The target is dTDP-4-dehydrorhamnose 3,5-epimerase.

Target sequence: MNIIKTEIPDVLIFEPKVFGDDRGFFMESFNQRIFNEAVGKEVNFIQDNHSKSSKNVLRGLHYQLQPYAQGKLVRCVVGEVFDVAVDIRKDSPNYGKWVGVHLSAENKKQLWIPEGFAHGFYVLSDTAEFVYKTTNYYSPEHERSILWSDSELNIEWPVSPDCSPSLSSKDLAGKAFKDSDY

Starting binder sequence: RPSYYEDMSPEEQARYDRRERYRKAFRVFNQLYGEAAERLQAGEPVSEEGEKALQRMAYWNMKALKAQ

Here is the predicted structure of the unmutated complex.
């Protein structure tokens, strides 16, 4: 397992060691001991999620309010996405900063998005299957959206000028970053 | 550019360069849109570039809602 620090030190990229030959590949996609050592604390994942999205779908920016905040370990198992984490912790030295990472079936990269971050992704391939572990259960009452195109965050989404991104009505109506209530 | 760029195939380099162009273009567009939206709400004049940004975002939102 290779661990890469991003511009926001709490946000980590995990690269599994891949063993392969003519028949396929094997990797240890998650190891609790290695993960806890890399993060520097005990992290318990209690829910796994799997989604499928078509090209140009944009989902986010999502978070859950305390005490239902979610840490997420995310990966793309089919296709490729541009994956984004935004620091929404008001006391953080990185408040309002974001990290964007390409996650794909080919690169097998995983992104650790700690509690106190908003998360989103943009689908670059014809289809993408996104798999992730969370540290807390889904709570629809505590789920919030920040606007994907927020001008303060100024996330550099790789949207083609010839394509329109596809978002849910909830995500289109996301709050301005400055008005978010984390 | 990342250090591994020179090790990419020509196709991979073209894909990387295209994605970087899209990211930069989106940043410019989103800045124009944000400024134009603020001016419009304040009742102030909007530049030609700002009007185009407003129209493009309105088009994108319309397309997304119709796909619901």
């Amino acid at each position: 397992m290779n661990i890469i620090k991003t511009e926001i030190p709490d946000v980590l990229i995990f690269e599994p060691k891949v063993f392969g030959d003519d028949r396929g590949f094997f990797m240890e996609s998650f190891n609790q001991r290695i993960f806890n050592e890399a993060v520097g604390k005990e992290v318990n994942f209690i829910q796994d999620n799997h989604s499928k999205s078509s090209k140009n779908v944009l989902r986010g920016l999502h978070y859950q309010l305390q005490p239902y905040a979610q840490g997420k370990l995310v990966r793309c198992v089919v296709g490729e996405v541009f994956d984004v984490a935004v620091d929404i912790r008001k006391d953080s030295p990185n408040y309002g900063k974001w990290v964007g990472v390409h996650l794909s079936a080919e690169n097998k990269k995983q992104l650790w998005i700690p509690e106190g971050f908003a998360h989103g992704f943009y689908v670059l391939s014809d289809t993408a299957e996104f798999v992730y572990k969370t540290t807390n259960y889904y709570s629809p009452e505590h789920e919030r959206s920040i606007l994907w195109s927020d001008s303060e965050l100024n996330i550099e989404w790789p949207v083609s000028p010839d394509c329109s991104p596809s978002l849910s009505s909830k995500d289109l109506a996301g709050k301005a970053f400055k008005d978010s209530d984390y | 550019r990342p250090s591994y760029y020179e090790d990419m195939s020509p196709e991979e380099q073209a894909r990387y360069d295209r994605r970087e162009r899209y990211r930069k273009a989106f940043r410019v567009f989103n800045q124009l849109y944000g400024e134009a939206a603020e001016r419009l709400q304040a009742g102030e004049p909007v530049s030609e570039e700002g009007e185009k940004a407003l129209q493009r975002m309105a088009y994108w939102n319309m397309k997304a809602l119709k796909a619901q």

All structures and binding effects described here are computed predictions rather than measurements.

In the first trial, the predicted effect of Phe26Leu/Met57Asp/Leu65His/Gln68Glu on binding is strongly negative. In the starting binder, Phe26 on the first helix lies against target Trp148, Trp157 and Val159. On the second helix, Met57 meets target Trp148 and Leu65 meets target Ser169 and Leu172, while the terminal Gln68 hydrogen-bonds to the target's Leu167 backbone. The variant has no reliable bound pose. Smaller or more polar side chains may weaken the hydrophobic packing, but no single swap can be blamed. The starting sequence remains the working design.

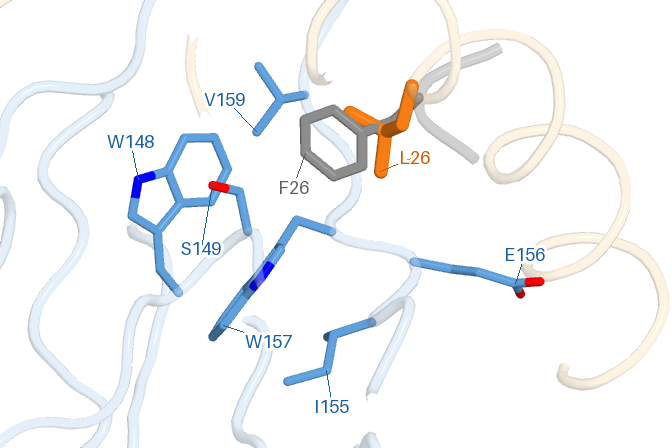
Phe26Leu is shown near target Trp148, Trp157 and Val159, with the old side chain gray, the new one orange and target residues blue. Only one of the repeated predictions is pictured each time, with dashes for its possible hydrogen bonds; the text follows the consensus of the predictions, so the two can differ.

As far as binding the target goes, Phe26Val is predicted to be highly detrimental. This swap alone leaves the binder without a dependable placement. Valine is hydrophobic but short, and its branching at the β-carbon suits a helix poorly, so it probably cannot replace the ring's contact with the target's two tryptophans.

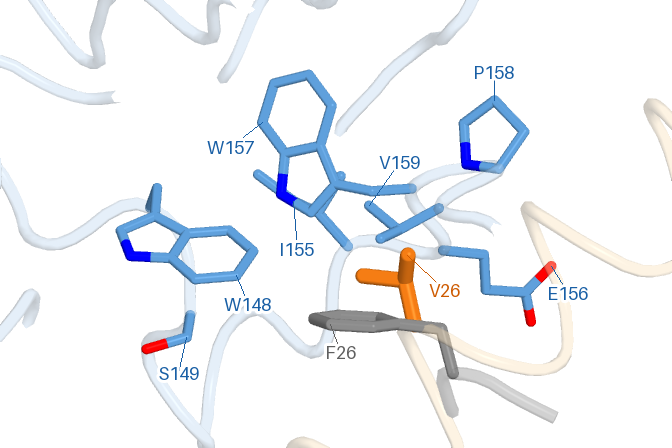
Phe26Val is overlaid on the earlier pose beside target Trp148, Trp157 and Val159.

The Trp60Tyr/Asn61Leu substitution greatly reduces predicted affinity for the target. Binder Trp60, on the second helix, covers target Trp148, Val159, Ser164 and Pro165 and hydrogen-bonds to the Cys163 backbone, whereas its neighbor Asn61 only grazes target Leu172. Tyrosine offers a smaller ring, but with no credible pose for the variant, the cause of the loss is unresolved.

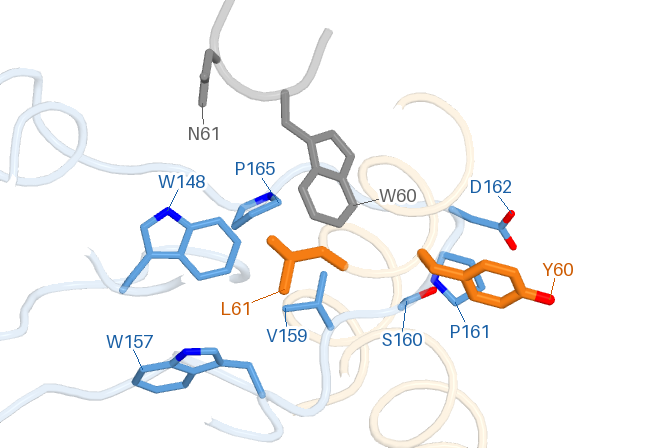
Trp60Tyr/Asn61Leu is overlaid on the earlier pose near target Trp148, Val159 and Pro165.

With Arg19Gly/Trp60Tyr/Asn61Leu/Lys66Arg, the modelled complex seems far more loosely bound. Binder Arg19, on the first helix, forms a salt bridge with target Glu80 and rests on His102, neither of which glycine can do; binder Lys66 has no lasting target contact. Again no clear pose emerges. Because the swaps at 60 and 61 already fare badly as a pair, the trial says little about the other two.

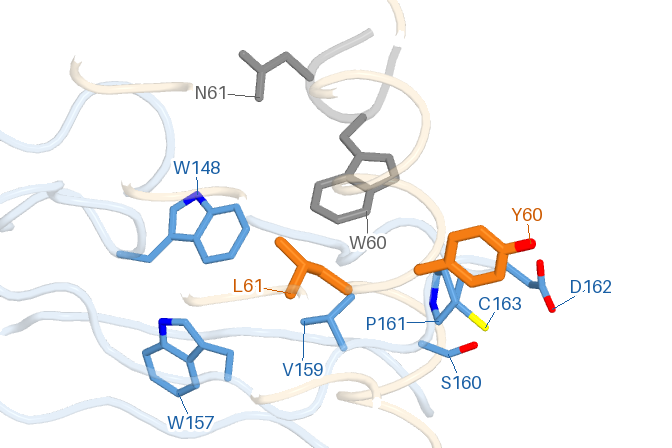
Trp60Tyr/Asn61Leu is overlaid on the earlier pose near target Trp148, Trp157 and Cys163.

The variant Asp7Ser/Tyr22Asp/Trp60Tyr/Met62Glu has higher predicted affinity than the working design, and replaces it. On the binder's first helix, Tyr22 lies along the target loop from Pro158 to Pro161. Aspartate gives up Pro161 but keeps the rest and adds a hydrogen bond to target Ser160, a natural partner for a carboxylate. Binder Tyr60 retains target Trp148, Ser164 and Pro165 while losing Val159 and the Cys163 bond.

Elsewhere, binder Lys63 gains contact with target Ser164, Arg23 loses its bond to the target's Glu156 backbone, and Arg56 leaves target Pro161. Binder positions 7 and 62 make no sustained contact before or after. The new hydrogen bond may contribute, although no swap is isolated, and Tyr60 is evidently acceptable in this setting.

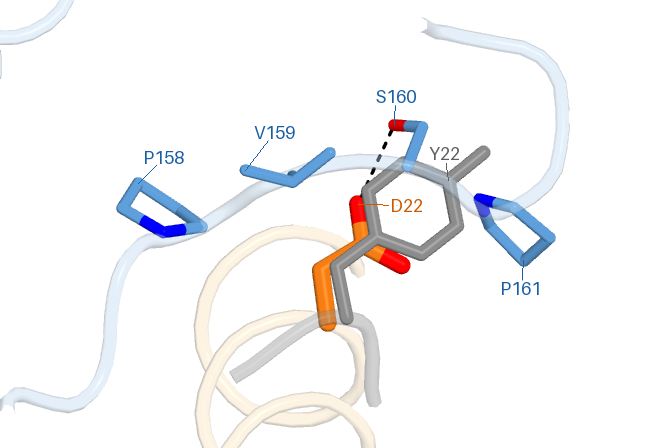
Tyr22Asp is shown beside target Pro158, Val159, Ser160 and Pro161.

If Arg19Glu/Asp22Gln/Arg23Glu/Leu65Tyr is made in this binder, predicted binding goes down sharply. The variant cannot be placed with confidence. In the working design, Arg19 pairs with target Glu80, and Arg23 lies against target Phe82, Glu156 and Pro158. Reversing both charges would set acid against acid, a plausible source of repulsion, though the binder's contacts with target Ser160 and Leu172 may also suffer.

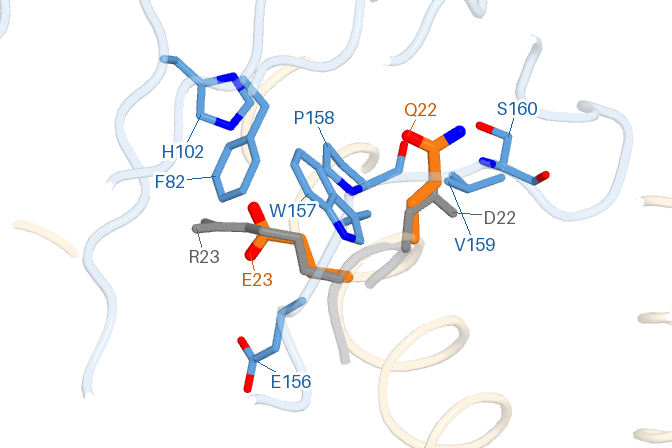
Arg23Glu and Asp22Gln are overlaid on the earlier pose near target Phe82, Glu156 and Ser160.

The computed effect of Arg15His/Asp22Tyr/Asn30Arg/Gln31Ser on binding is markedly negative, and no trustworthy pose remains. On the binder's first helix, Arg15 forms a salt bridge with target Glu106, Asn30 hydrogen-bonds to target Asn154 and the Ser149 backbone, and Gln31 merely brushes Asn154. Tyrosine at 22 is compatible with the starting pose, so suspicion falls more on the lost charge at 15 or the long arginine at 30, without settling on either.

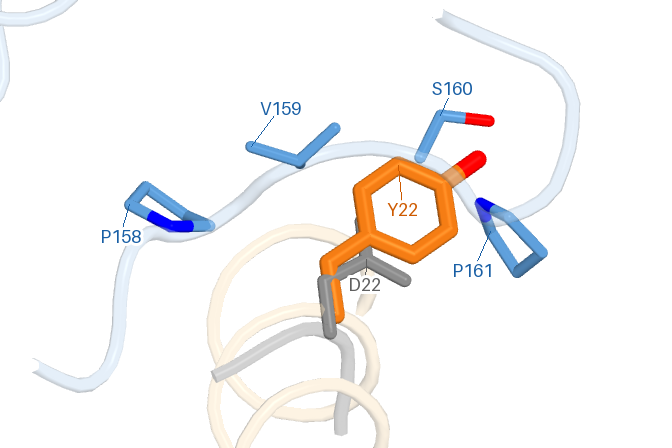
Asp22Tyr is shown beside target Pro158, Val159, Ser160 and Pro161.

For binding the target, Phe26Tyr is predicted to be severely detrimental. The pose shifts: the ring keeps target Trp148 and Val159 but leaves Glu156 and Trp157 for Pro165. Binder Met57 gains contact with target Trp148, but Tyr60 loses it, Asp22 leaves target Val159, and Asn30 loses its bond to the target's Ser149 backbone. The site apparently cannot accommodate the added hydroxyl without displacing the binder.

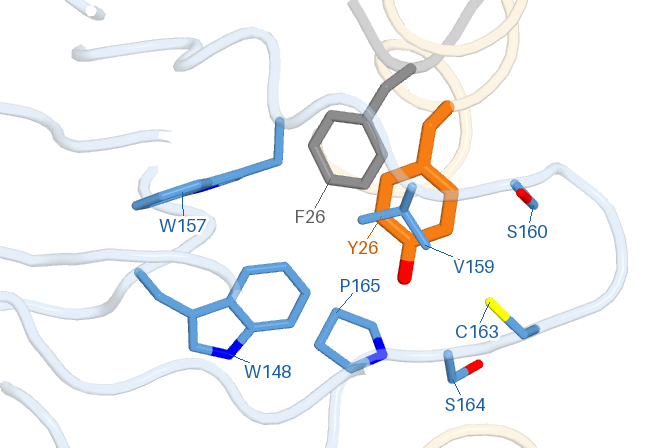
Phe26Tyr is shown among target Trp148, Trp157, Val159 and Pro165.

The Arg15Ser/Asp22Arg/Arg27His/Ala64Leu substitution reduces modelled affinity considerably. It removes the binder arginines that pair with target Glu106 and Glu156, replaces the carboxylate bonded to target Ser160, and enlarges the second-helix alanine facing target Leu172. No convincing pose results. Lost charge pairing is a reasonable explanation, but it cannot be separated from the other changes.

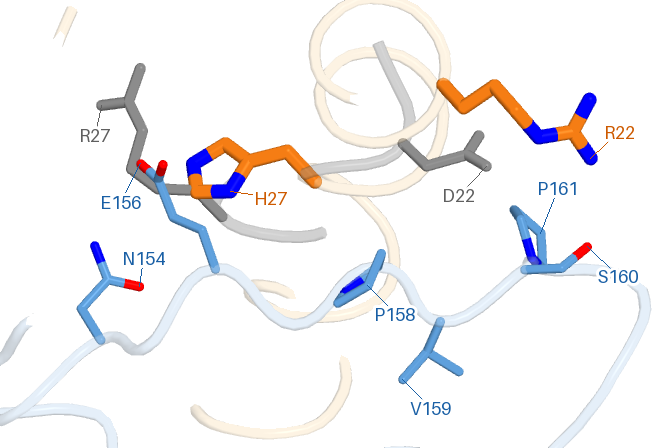
Asp22Arg and Arg27His are shown near target Glu156, Pro158 and Ser160.

With Arg19Asp/Asp22Asn/Phe26Leu/Ala67Gln, the predicted complex seems much more loosely bound. Binder Asp19 hydrogen-bonds to target His102 and touches Pro158, but the Glu80 salt bridge is gone. Binder Asn22 keeps its packing without the bond to target Ser160, Leu26 holds the target's two tryptophans but not Glu156 or Val159, and Gln67 stays peripheral. Binder Arg23 also leaves target Phe82, and Asn30 loses its backbone bond to target Ser149. New contacts from the binder's N-terminus to target Thr6 and Glu7 apparently do not compensate for these losses.

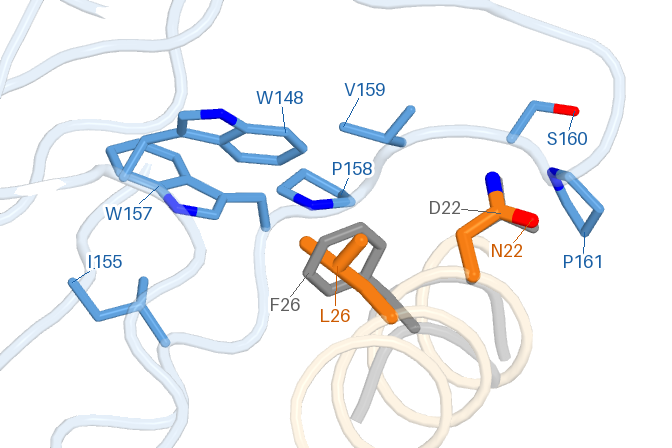
Asp22Asn and Phe26Leu are shown near target Trp148, Trp157, Val159 and Ser160.

The variant Ala64Tyr has lower predicted affinity than the working design. Whereas the alanine touches only target Leu172, the tyrosine also reaches Leu167, Ser168 and Ser169 and hydrogen-bonds to the Ser169 backbone. Yet binder Leu65 loses target Leu172, Gln68 loses its bond to the target's Leu167 backbone, and Asp22 loses target Val159. The large ring seems to gain its contacts at the expense of the surrounding fit.

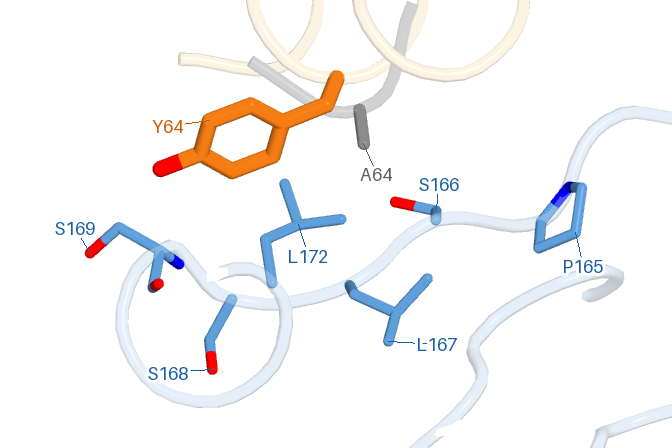
Ala64Tyr is shown beside target Leu167, Ser168, Ser169 and Leu172.

If Asn30Asp is made in the binder, computed binding falls steeply. Although the shape hardly changes, no reliable pose survives. The asparagine amide can donate hydrogen bonds and aspartate cannot, which probably breaks the link to the target's Ser149 backbone. The negative charge may also be unwelcome near target Asp150.

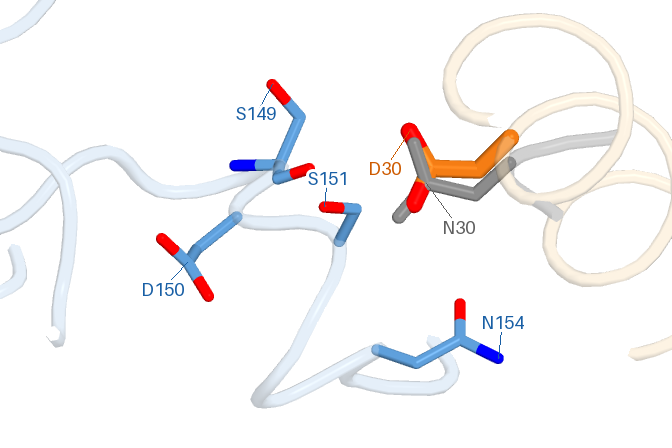
Asn30Asp is overlaid on the earlier pose beside target Ser149, Asp150 and Asn154.

The expected effect of Arg19Leu/Arg23Ser/Arg27Gln/Arg56Phe on binding is strongly negative, and the binder's placement becomes uncertain. Binder Arg56 only skims target Val159, but the other three arginines face target Glu80 and Glu156. No negative charge is introduced here, which suggests that simply losing their positive charge and long side chains may be costly.

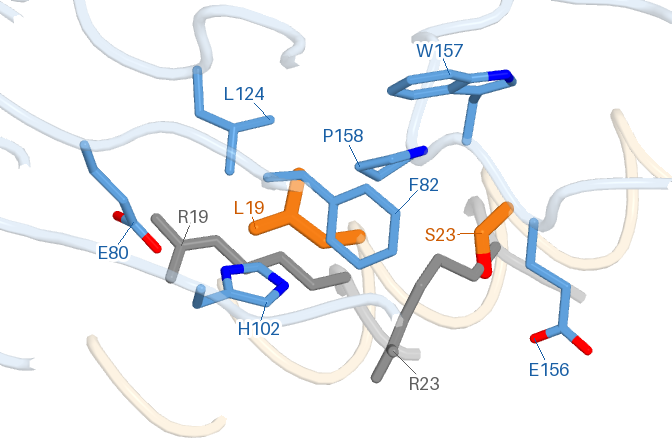
Arg23Ser and Arg19Leu are shown near target Glu80, Phe82, His102 and Glu156.

Where binding the target is concerned, Gly34His is predicted to be beneficial, and it enters the working design. The glycine, on the binder's first helix, scarcely reaches target Ser151. Histidine rests against that serine and hydrogen-bonds to the target's Ser149 backbone, alongside binder Asn30. The gain belongs to this swap alone and probably comes from filling vacant space with a polar ring; replacing glycine may also steady the helix.

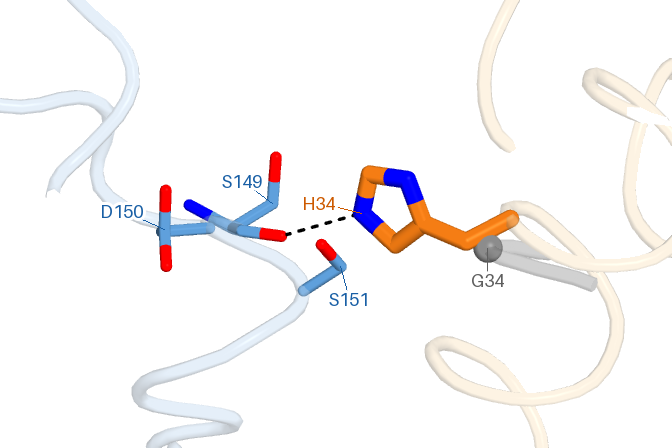
Gly34His is shown beside target Ser149, Asp150 and Ser151.

The Asn61Leu/Lys66Arg substitution enhances predicted affinity for the target, and both swaps are kept. The contacts do not explain this: binder position 61 still only grazes target Leu172, and 66 still has no persistent partner. Leucine may favor the helix more than asparagine does, but both swaps also appear in the much poorer fourth trial, so their value seems to depend on the surrounding sequence.

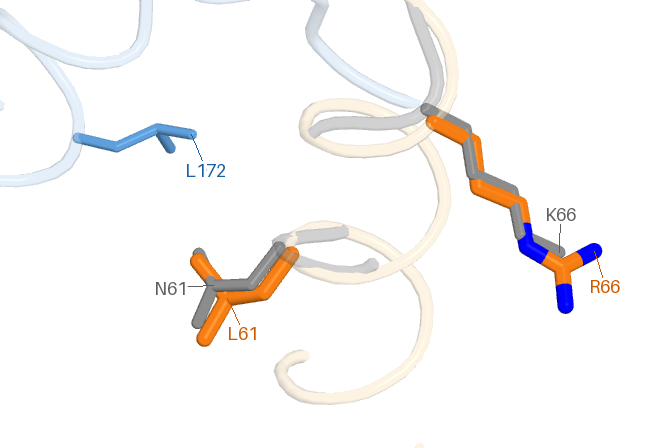
Asn61Leu and Lys66Arg are shown with target Leu172.

The best design overall carries Asp7Ser/Tyr22Asp/Gly34His/Trp60Tyr/Asn61Leu/Met62Glu/Lys66Arg. It is predicted to bind far better than the starting design, with a confidently modelled interface.

Final binder sequence: RPSYYESMSPEEQARYDRRERDRKAFRVFNQLYHEAAERLQAGEPVSEEGEKALQRMAYYLEKALRAQ

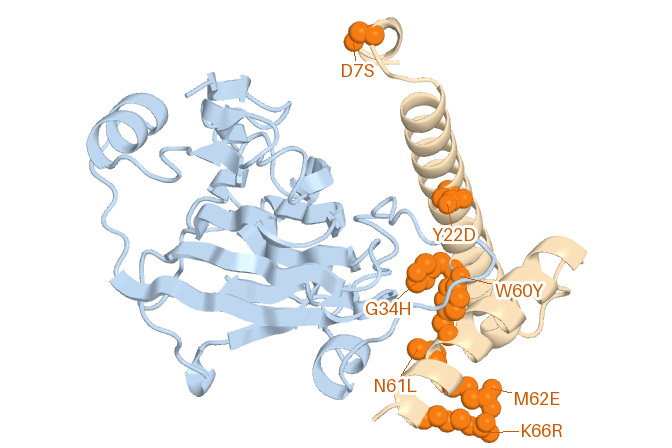
The whole final complex is shown with the target pale blue, the binder pale orange and the side chains that differ from the start as orange spheres.

Against this target, the predictions favor phenylalanine at binder position 26, set against target Trp148, Trp157 and Val159; both valine and tyrosine are very costly there. They favor a neutral amide over an acid at binder position 30, and histidine at 34, both bonding to the target's Ser149 backbone. Evidence from combined swaps supports keeping binder arginines 19, 23 and 27 opposite target Glu80 and Glu156, with aspartate at 22 beside target Ser160.

On the binder's second helix, the favored arrangement has Met57 and an aromatic residue at 60 against target Trp148, and a small Ala64 with Leu65 against target Leu172, leaving binder Gln68 to reach the target backbone. The predictions argue against stripping or reversing the first helix's positive charges, altering the ring at 26, or adding bulk at 64 that displaces neighboring contacts.